The starting design was an 80-residue helical minibinder against a response regulator from Cyanophyceae. All structures and effects described here are unverified predictions from a structural model, not measurements.

Target sequence: MAVRSSLSGLRVLLVDDDVDSGEFLTLGLELYRIEVHFVRSAREALEAFVRLRPDILISDIAMPGEDGYSLIRKITQLEASQTRTTPAIAVTALPDDRWKALSMGYDAFLRKPIDLKVLIDTIAELAVHSRLSA

Starting binder sequence: GEEEGEEGEEEEEEEEEEEKIKFLEKYREFTAYLSDYKKKNPEKAELVDFIKRILKLIPKLGLPDNLASLAEIAKEMLKQ

The two are predicted to dock like this:
Amino acid sequence: MAVRSSLSGLRVLLVDDDVDSGEFLTLGLELYRIEVHFVRSAREALEAFVRLRPDILISDIAMPGEDGYSLIRKITQLEASQTRTTPAIAVTALPDDRWKALSMGYDAFLRKPIDLKVLIDTIAELAVHSRLSA
Amino acid sequence: GEEEGEEGEEEEEEEEEEEKIKFLEKYREFTAYLSDYKKKNPEKAELVDFIKRILKLIPKLGLPDNLASLAEIAKEMLKQ
């Protein structure tokens, strides 16, 4: 089915302190006409989340200062009074910690280096779920 | 007819997508090489960053024809 057409205009907040990783993912997602807002810290991510109201969050876990677990906790608190939640994808190079990421509020977990096709498929699945819940 | 036309378009789009993904994977490999080079040769950090900026612009300006040639040119520039 037309995965590419279903992702056009989708708004992603991408959080990663590594500029090279963030730029690679931005270029990859833009192939599918996804709108990407890239920030490099959990604090910037929280500020952008409130302002932009993204459709999907993609966040690195291991970030200096506040990590991706702190970020998802704060986003979950912001969304506690809402009927919709923003799907979130955890990304990390660290030892496999899938269970912790999912238990903390992430909806998916991907290991670095990111396989772009896997990421796109994950986004498509989460975006379909979000549309059905709307 | 119409069904055949749709299959032809989807097949062509998948091939273009696959080629773009393969380019971006090579782009990631080369930028990882450049980042490792910068770590080992900090005196060349500005040159590495310049090369990365150029590489980032190529996909936005059109389909790149030959990343391997650009990678070879960049490696020669770094040898200075």

The binder laid two helices against the target. On the first, Leu24 sat in a hydrophobic patch formed by target Phe24, Leu27, Leu31 and Leu116, while binder Arg28 lay against target Phe24 and hydrogen-bonded to the target's Ile114 backbone. Binder Glu17 and Glu18 formed salt bridges with target Arg4 and Lys117, respectively. On the second helix, Lys52 and Lys56 paired with target Asp20 and Glu23. This was the initial working design.

The model indicated that p.Lys20Phe/p.Tyr27Val may render the binder far less potent at binding than the working design. Binder Lys20 had rested on target Leu31, and binder Tyr27 on target Leu27. The variant could not be placed reliably, so its contacts offered no explanation.

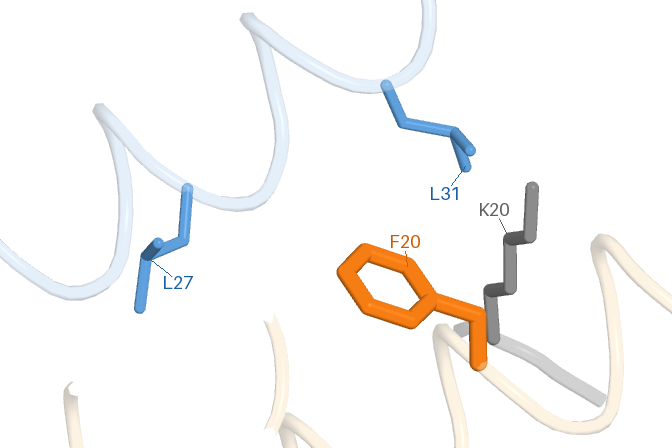
The p.Lys20Phe replacement, with the old side chain in gray, the new one in orange, and target Leu27 and Leu31 in blue. These views use one predicted model apiece and draw its polar contacts as dashes; the text counts only contacts that most of the models share.

The binder with p.Glu13Gln/p.Arg28Leu/p.Lys56Arg was predicted to underperform the working design by a wide margin. No dependable binding arrangement emerged. Binder Glu13 had made no steady contact and Arg56 preserved a positive charge, so suspicion fell on Leu28, whose side chain cannot hydrogen-bond to target Ile114.

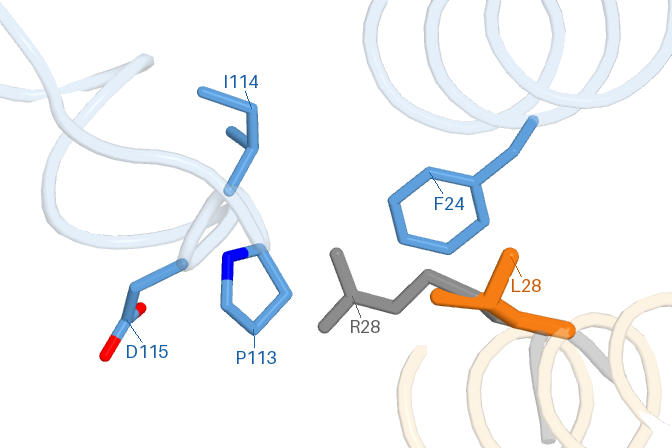
The p.Arg28Leu replacement beside target Phe24, Pro113, Ile114 and Asp115.

By the model's reckoning, the p.Glu12Lys/p.Pro59Ala variant was a far stronger binder, and it became the working design. Binder position 12 made no steady contact either way. Ala59 only grazed target Leu27, where proline had packed, but binder Tyr27 gained contact with target Phe24. Removing proline may have relaxed the second helix, and lysine may have eased repulsion in a glutamate-rich stretch; neither replacement was tested alone.

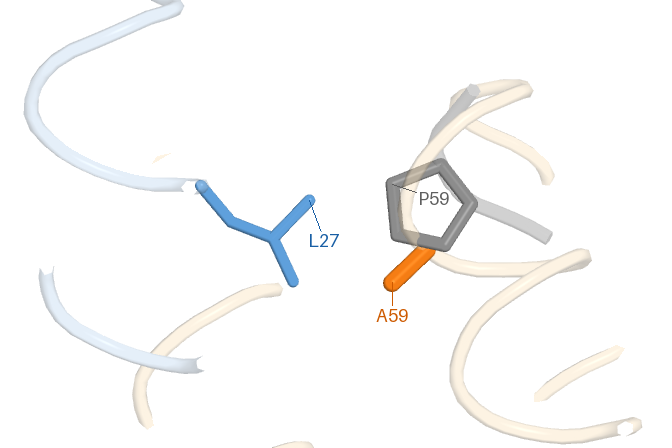
The p.Pro59Ala replacement beside target Leu27.

With p.Glu18Gln/p.Arg28Met/p.Ala59Gly, the binder was expected to grip the target much worse. Its placement became uncertain. The replacements removed the charge that paired with target Lys117 and the hydrogen-bond donor for target Ile114, while adding glycine, which tends to loosen helices. Any of these could have contributed.

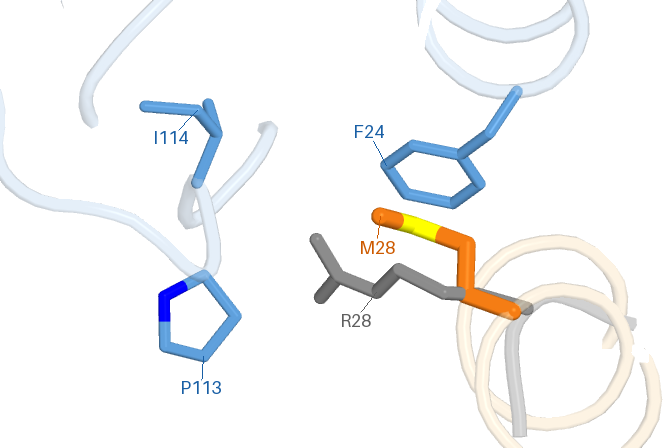
The p.Arg28Met replacement, overlaid on the earlier pose, with target Phe24, Pro113 and Ile114.

Our model suggested that p.Tyr27Phe/p.Arg28Ile/p.Lys56Glu hindered recognition of the target. The binder sat differently, and all three positions lost their steady contacts. In the old arrangement, binder Glu56 would have faced target Glu23, so repulsion in place of a salt bridge may have encouraged the move.

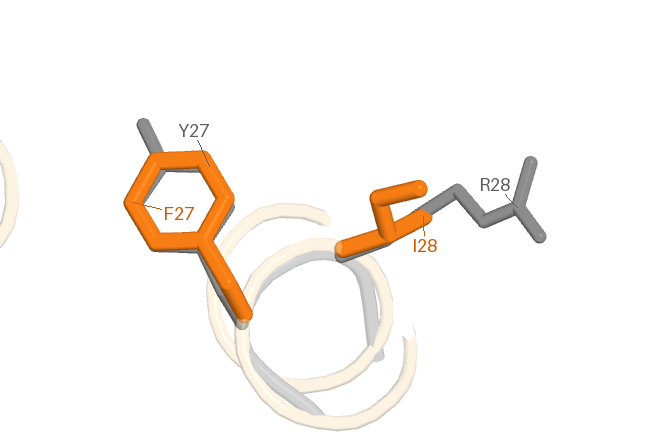
The p.Tyr27Phe/p.Arg28Ile replacements, with the old binder overlaid on the new pose and no target residue near enough to draw.

Predictions indicated that p.Glu17Leu/p.Lys52Leu may render the binder less potent at binding. Binder Glu17 had bridged to target Arg4 and both touched and hydrogen-bonded to target Tyr32; leucine instead packed against target Leu31 and Tyr32. Binder Leu52 lost the salt bridge to target Asp20 with nothing in return, a plausible cost, and binder Tyr27 left target Phe24.

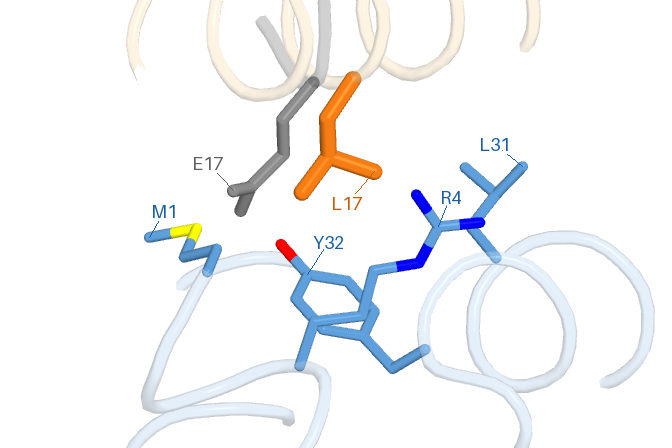
The p.Glu17Leu replacement among target Met1, Arg4, Leu31 and Tyr32.

The binder with p.Glu17Met/p.Lys60Asn roughly matched the working design in predicted binding and was not kept. Met17 lay against target Leu31 and Tyr32, while Asn60 only brushed target Leu27, where lysine had rested. New hydrophobic contact may have offset the lost interactions.

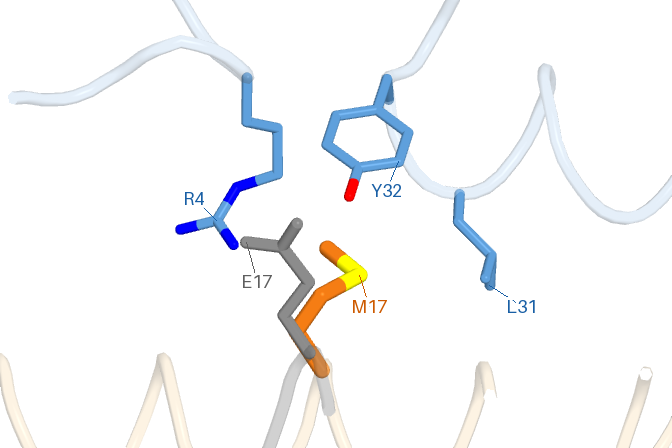
The p.Glu17Met replacement beside target Arg4, Leu31 and Tyr32.

By the model's reckoning, the p.Leu24Ile/p.Arg28His variant was a far weaker binder than the working design. Ile24 reached the same target residues as leucine, and His28 still touched target Phe24, but the hydrogen bond to target Ile114 disappeared. Binder Tyr27 also left target Phe24, and binder Glu25 approached the similarly charged target Asp115. Together, these changes may explain the decline.

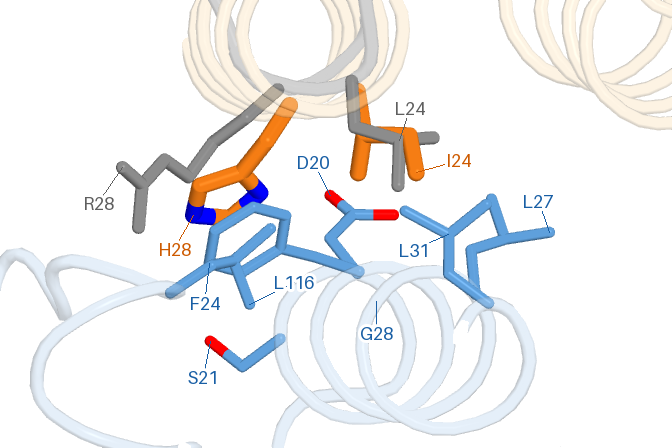
The p.Leu24Ile/p.Arg28His replacements with target residues including Phe24, Leu27, Leu31 and Leu116.

With p.Glu17Ala/p.Lys22Glu/p.Ala59Gly, the modelled binder gripped the target worse. Ala17 gave up glutamate's interactions and scarcely reached target Leu31, probably being too short to compensate. Contacts at binder positions 22 and 59 were unchanged. Binder Ile21 gained target Tyr32, but the salt bridge to target Lys117 broke and binder Glu25 again neared target Asp115.

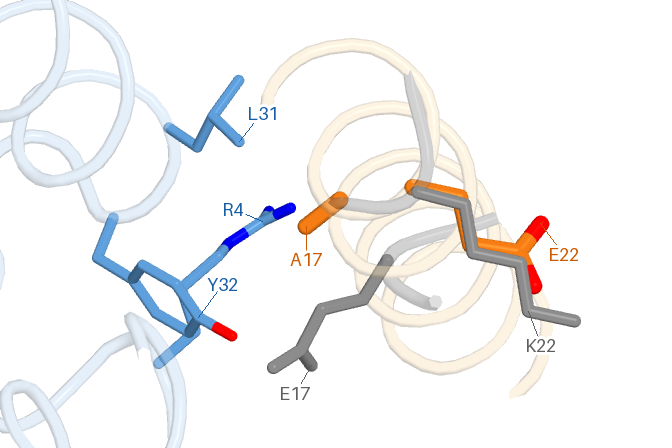
The p.Glu17Ala/p.Lys22Glu replacements with target Arg4, Leu31 and Tyr32.

Our model suggested that p.Glu25Asn/p.Arg28Gln hindered recognition. Binder position 25 went from grazing target Phe24 to hydrogen-bonding with the target's Leu116 backbone. Gln28 preserved arginine's contacts and added packing against target Pro113 and Ile114. However, binder Glu18 lost its salt bridge to target Lys117, which may have outweighed those gains.

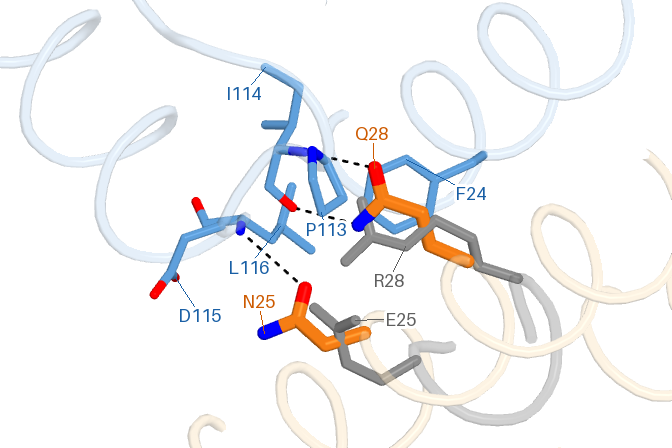
The p.Glu25Asn/p.Arg28Gln replacements beside target Phe24 and Pro113 through Leu116.

The model indicated that p.Glu17Trp/p.Glu25Trp may render the binder far less potent at binding. Trp17 lay against target Arg4, Leu31 and Tyr32, and Trp25 against target Phe24. Yet position 17's polar bonds vanished, and binder Ile21 came off target Lys117. The bulky rings may have added contact at the expense of neighboring fit.

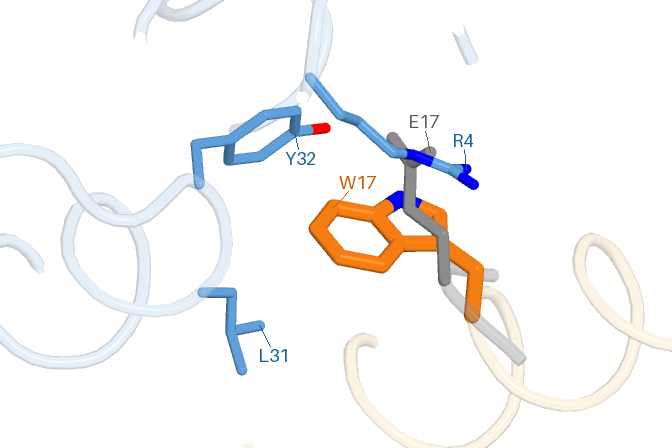
The p.Glu17Trp replacement beside target Arg4, Leu31 and Tyr32.

The binder with p.Leu24Phe/p.Arg28Leu/p.Lys52Glu was computed to roughly match the working design and was not kept. It adopted another pose, in which these positions had left the target's hydrophobic patch, Ile114 and Asp20 without finding new partners. The tie therefore said little about whether the original interface tolerated the replacements.

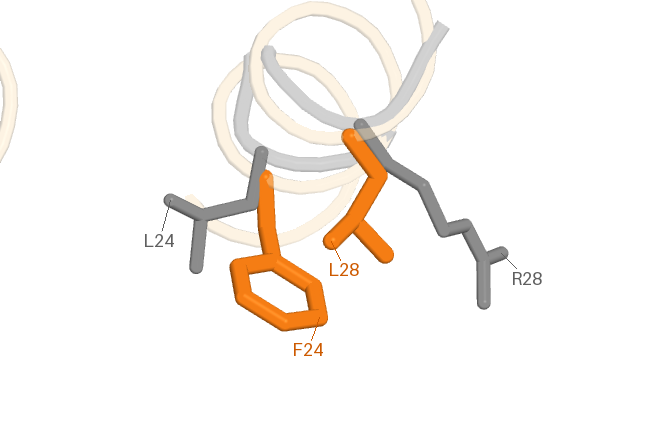
The p.Leu24Phe/p.Arg28Leu replacements, with the old binder overlaid on the new pose and no target residue near enough to draw.

By the model's reckoning, the p.Glu17Leu/p.Lys56Phe variant was a stronger binder, and it became the working design. Leu17 again covered target Leu31 and Tyr32. Phe56 gave up the salt bridge to target Glu23 but lay across both that residue and target Leu27, while binder Arg53 took over the charge pairing. Binder Lys52 and Ala59 also settled against target Asp20 and Leu27, respectively. Hydrophobic contact thus seemed to grow without stranding either acidic residue, and Leu52 became the likelier cause of the earlier setback with Leu17.

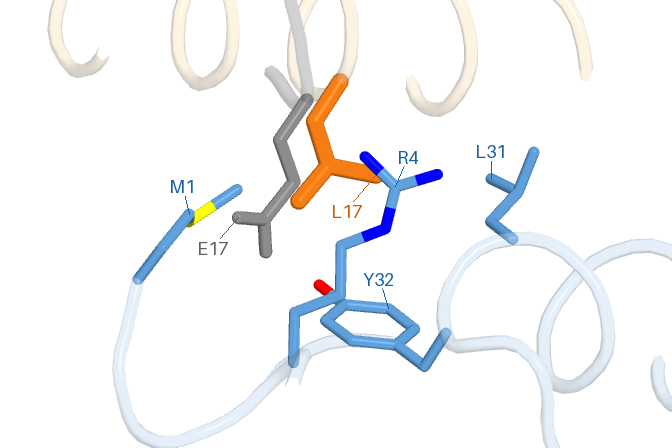
The p.Glu17Leu replacement with target Met1, Arg4, Leu31 and Tyr32.

With p.Ile21Tyr/p.Arg28Trp, the binder was predicted to grip worse than the new working design. Tyr21 kept isoleucine's contact with target Lys117, reached target Leu116 and hydrogen-bonded to target Tyr32. Trp28 spread over target Asp20, Ser21 and Phe24. However, the bond to target Ile114 was lost and binder Leu24 separated from target Phe24, suggesting that the larger residues disturbed the central fit.

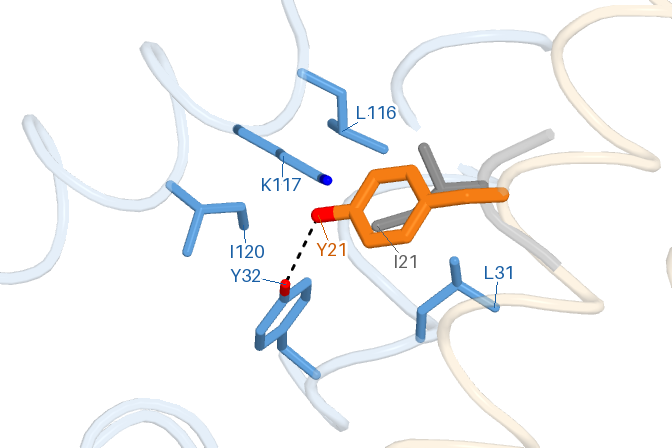
The p.Ile21Tyr replacement among target Leu31, Tyr32, Leu116, Lys117 and Ile120.

Our model suggested that p.Phe23Leu/p.Thr31Val/p.Asn66Glu enhanced recognition, and all three replacements entered the working design. Val31 packed against target Asp20, which threonine had only grazed, although binder Lys52 and Ala59 lost their recently gained packing. Binder positions 23 and 66 made no steady target contact before or after. The contacts alone did not explain the gain, which may have arisen partly within the binder's fold.

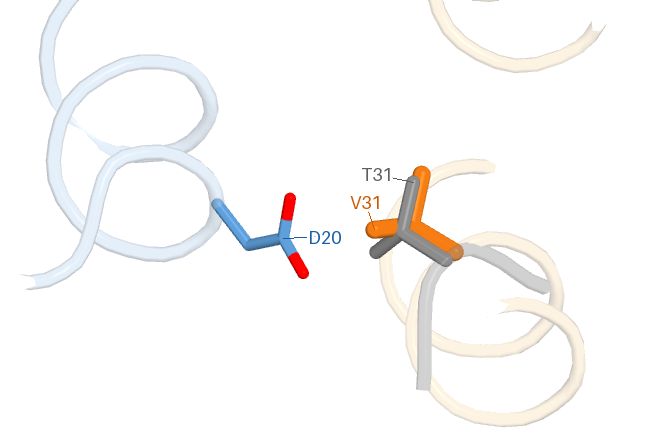
The p.Thr31Val replacement beside target Asp20.

Predictions indicated that p.Ile21Trp/p.Arg28Ile may render the binder far less potent at binding than this working design. Trp21 pressed against target Leu31, Leu116 and Lys117, which isoleucine had by now only skimmed. Ile28 kept target Phe24 but could not hydrogen-bond to target Ile114. Binder Glu18 and Leu24 also lost target Lys117 and Leu31, respectively, perhaps because tryptophan crowded them.

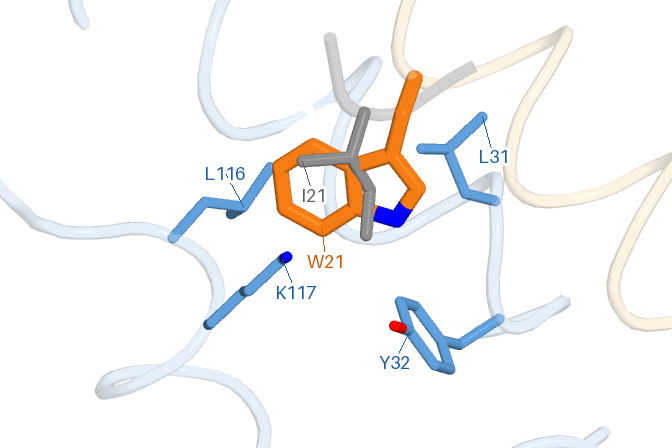
The p.Ile21Trp replacement among target Leu31, Tyr32, Leu116 and Lys117.

The binder with p.Lys20Tyr/p.Leu24Met was expected to underperform the working design. Tyr20 retained contact with target Leu31 and removed a positive charge near target Arg4, and binder Ala59 regained target Leu27. But Met24 touched only target Leu27, whereas leucine had also reached target Leu31, and that loss may have mattered more.

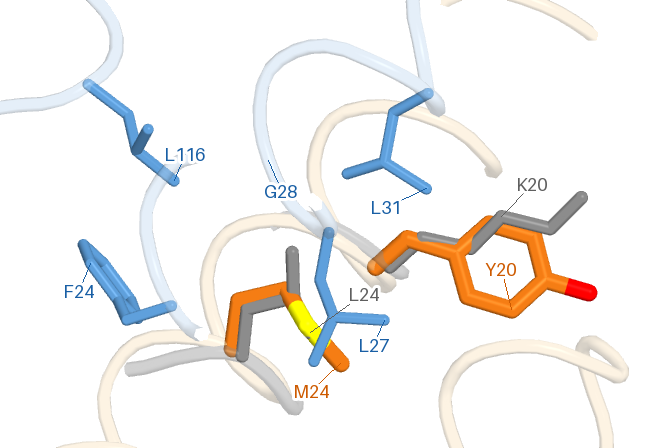
The p.Lys20Tyr/p.Leu24Met replacements with target Phe24, Leu27, Gly28, Leu31 and Leu116.

With p.Glu14Gln/p.Tyr27Phe, the modelled binder gripped the target worse. Binder position 14 had no steady contact in either form. Tyr27 had rested on target Phe24 and Leu27, but phenylalanine merely brushed the latter. Contacts gained elsewhere with target Tyr32 and Asp20 did not compensate. Tyrosine's hydroxyl may have helped position the ring, though its effect was not isolated.

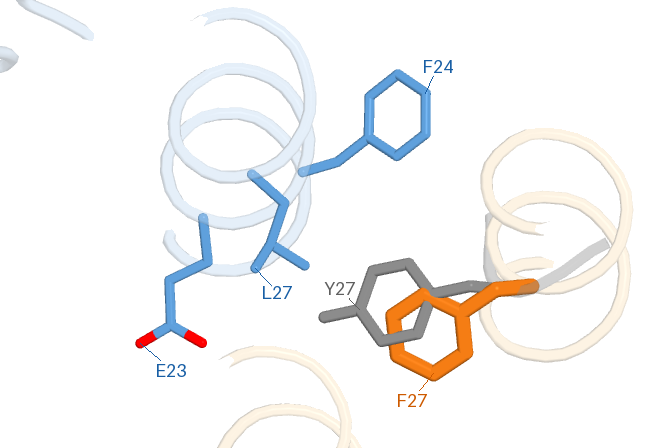
The p.Tyr27Phe replacement beside target Glu23, Phe24 and Leu27.

The best design overall carried p.Glu12Lys/p.Glu17Leu/p.Phe23Leu/p.Thr31Val/p.Lys56Phe/p.Pro59Ala/p.Asn66Glu and was predicted to bind far better than the starting design.

Final binder sequence: GEEEGEEGEEEKEEEELEEKIKLLEKYREFVAYLSDYKKKNPEKAELVDFIKRILFLIAKLGLPDELASLAEIAKEMLKQ

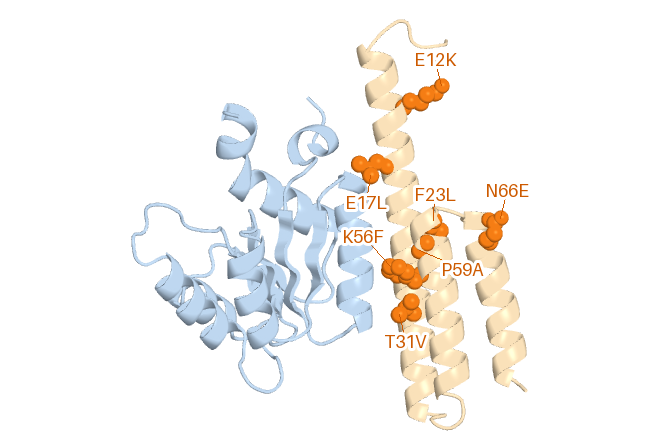
The final complex, with the target in pale blue, the binder in pale orange, and side chains that differ from the start as orange spheres.

For this target, the predictions favored covering the hydrophobic strip of Phe24, Leu27, Leu31 and Tyr32 with leucines at binder positions 17 and 24, tyrosine at 27 and phenylalanine at 56. They favored arginine at binder position 28, which combined packing on target Phe24 with a hydrogen bond to the target's Ile114 backbone; no design that replaced it improved. Around this center they favored complementary charges, with binder Glu13, Glu18, Lys52, Arg53 and Lys60 facing target Arg4, Lys117, Asp20, Glu23 and Glu30, respectively. Compact binder residues completed the fit: Val31 and the hydrogen-bonding Ser35 at target Asp20, and Ala59 near target Leu27.

Because replacements always came in groups, individual preferences remain inferences. Within that limit, the predictions disfavored binders with very small or very bulky residues at 17, large aromatics at 21, or proline or glycine at 59, as well as those that added contacts while sacrificing the salt bridge to target Asp20 or Lys117.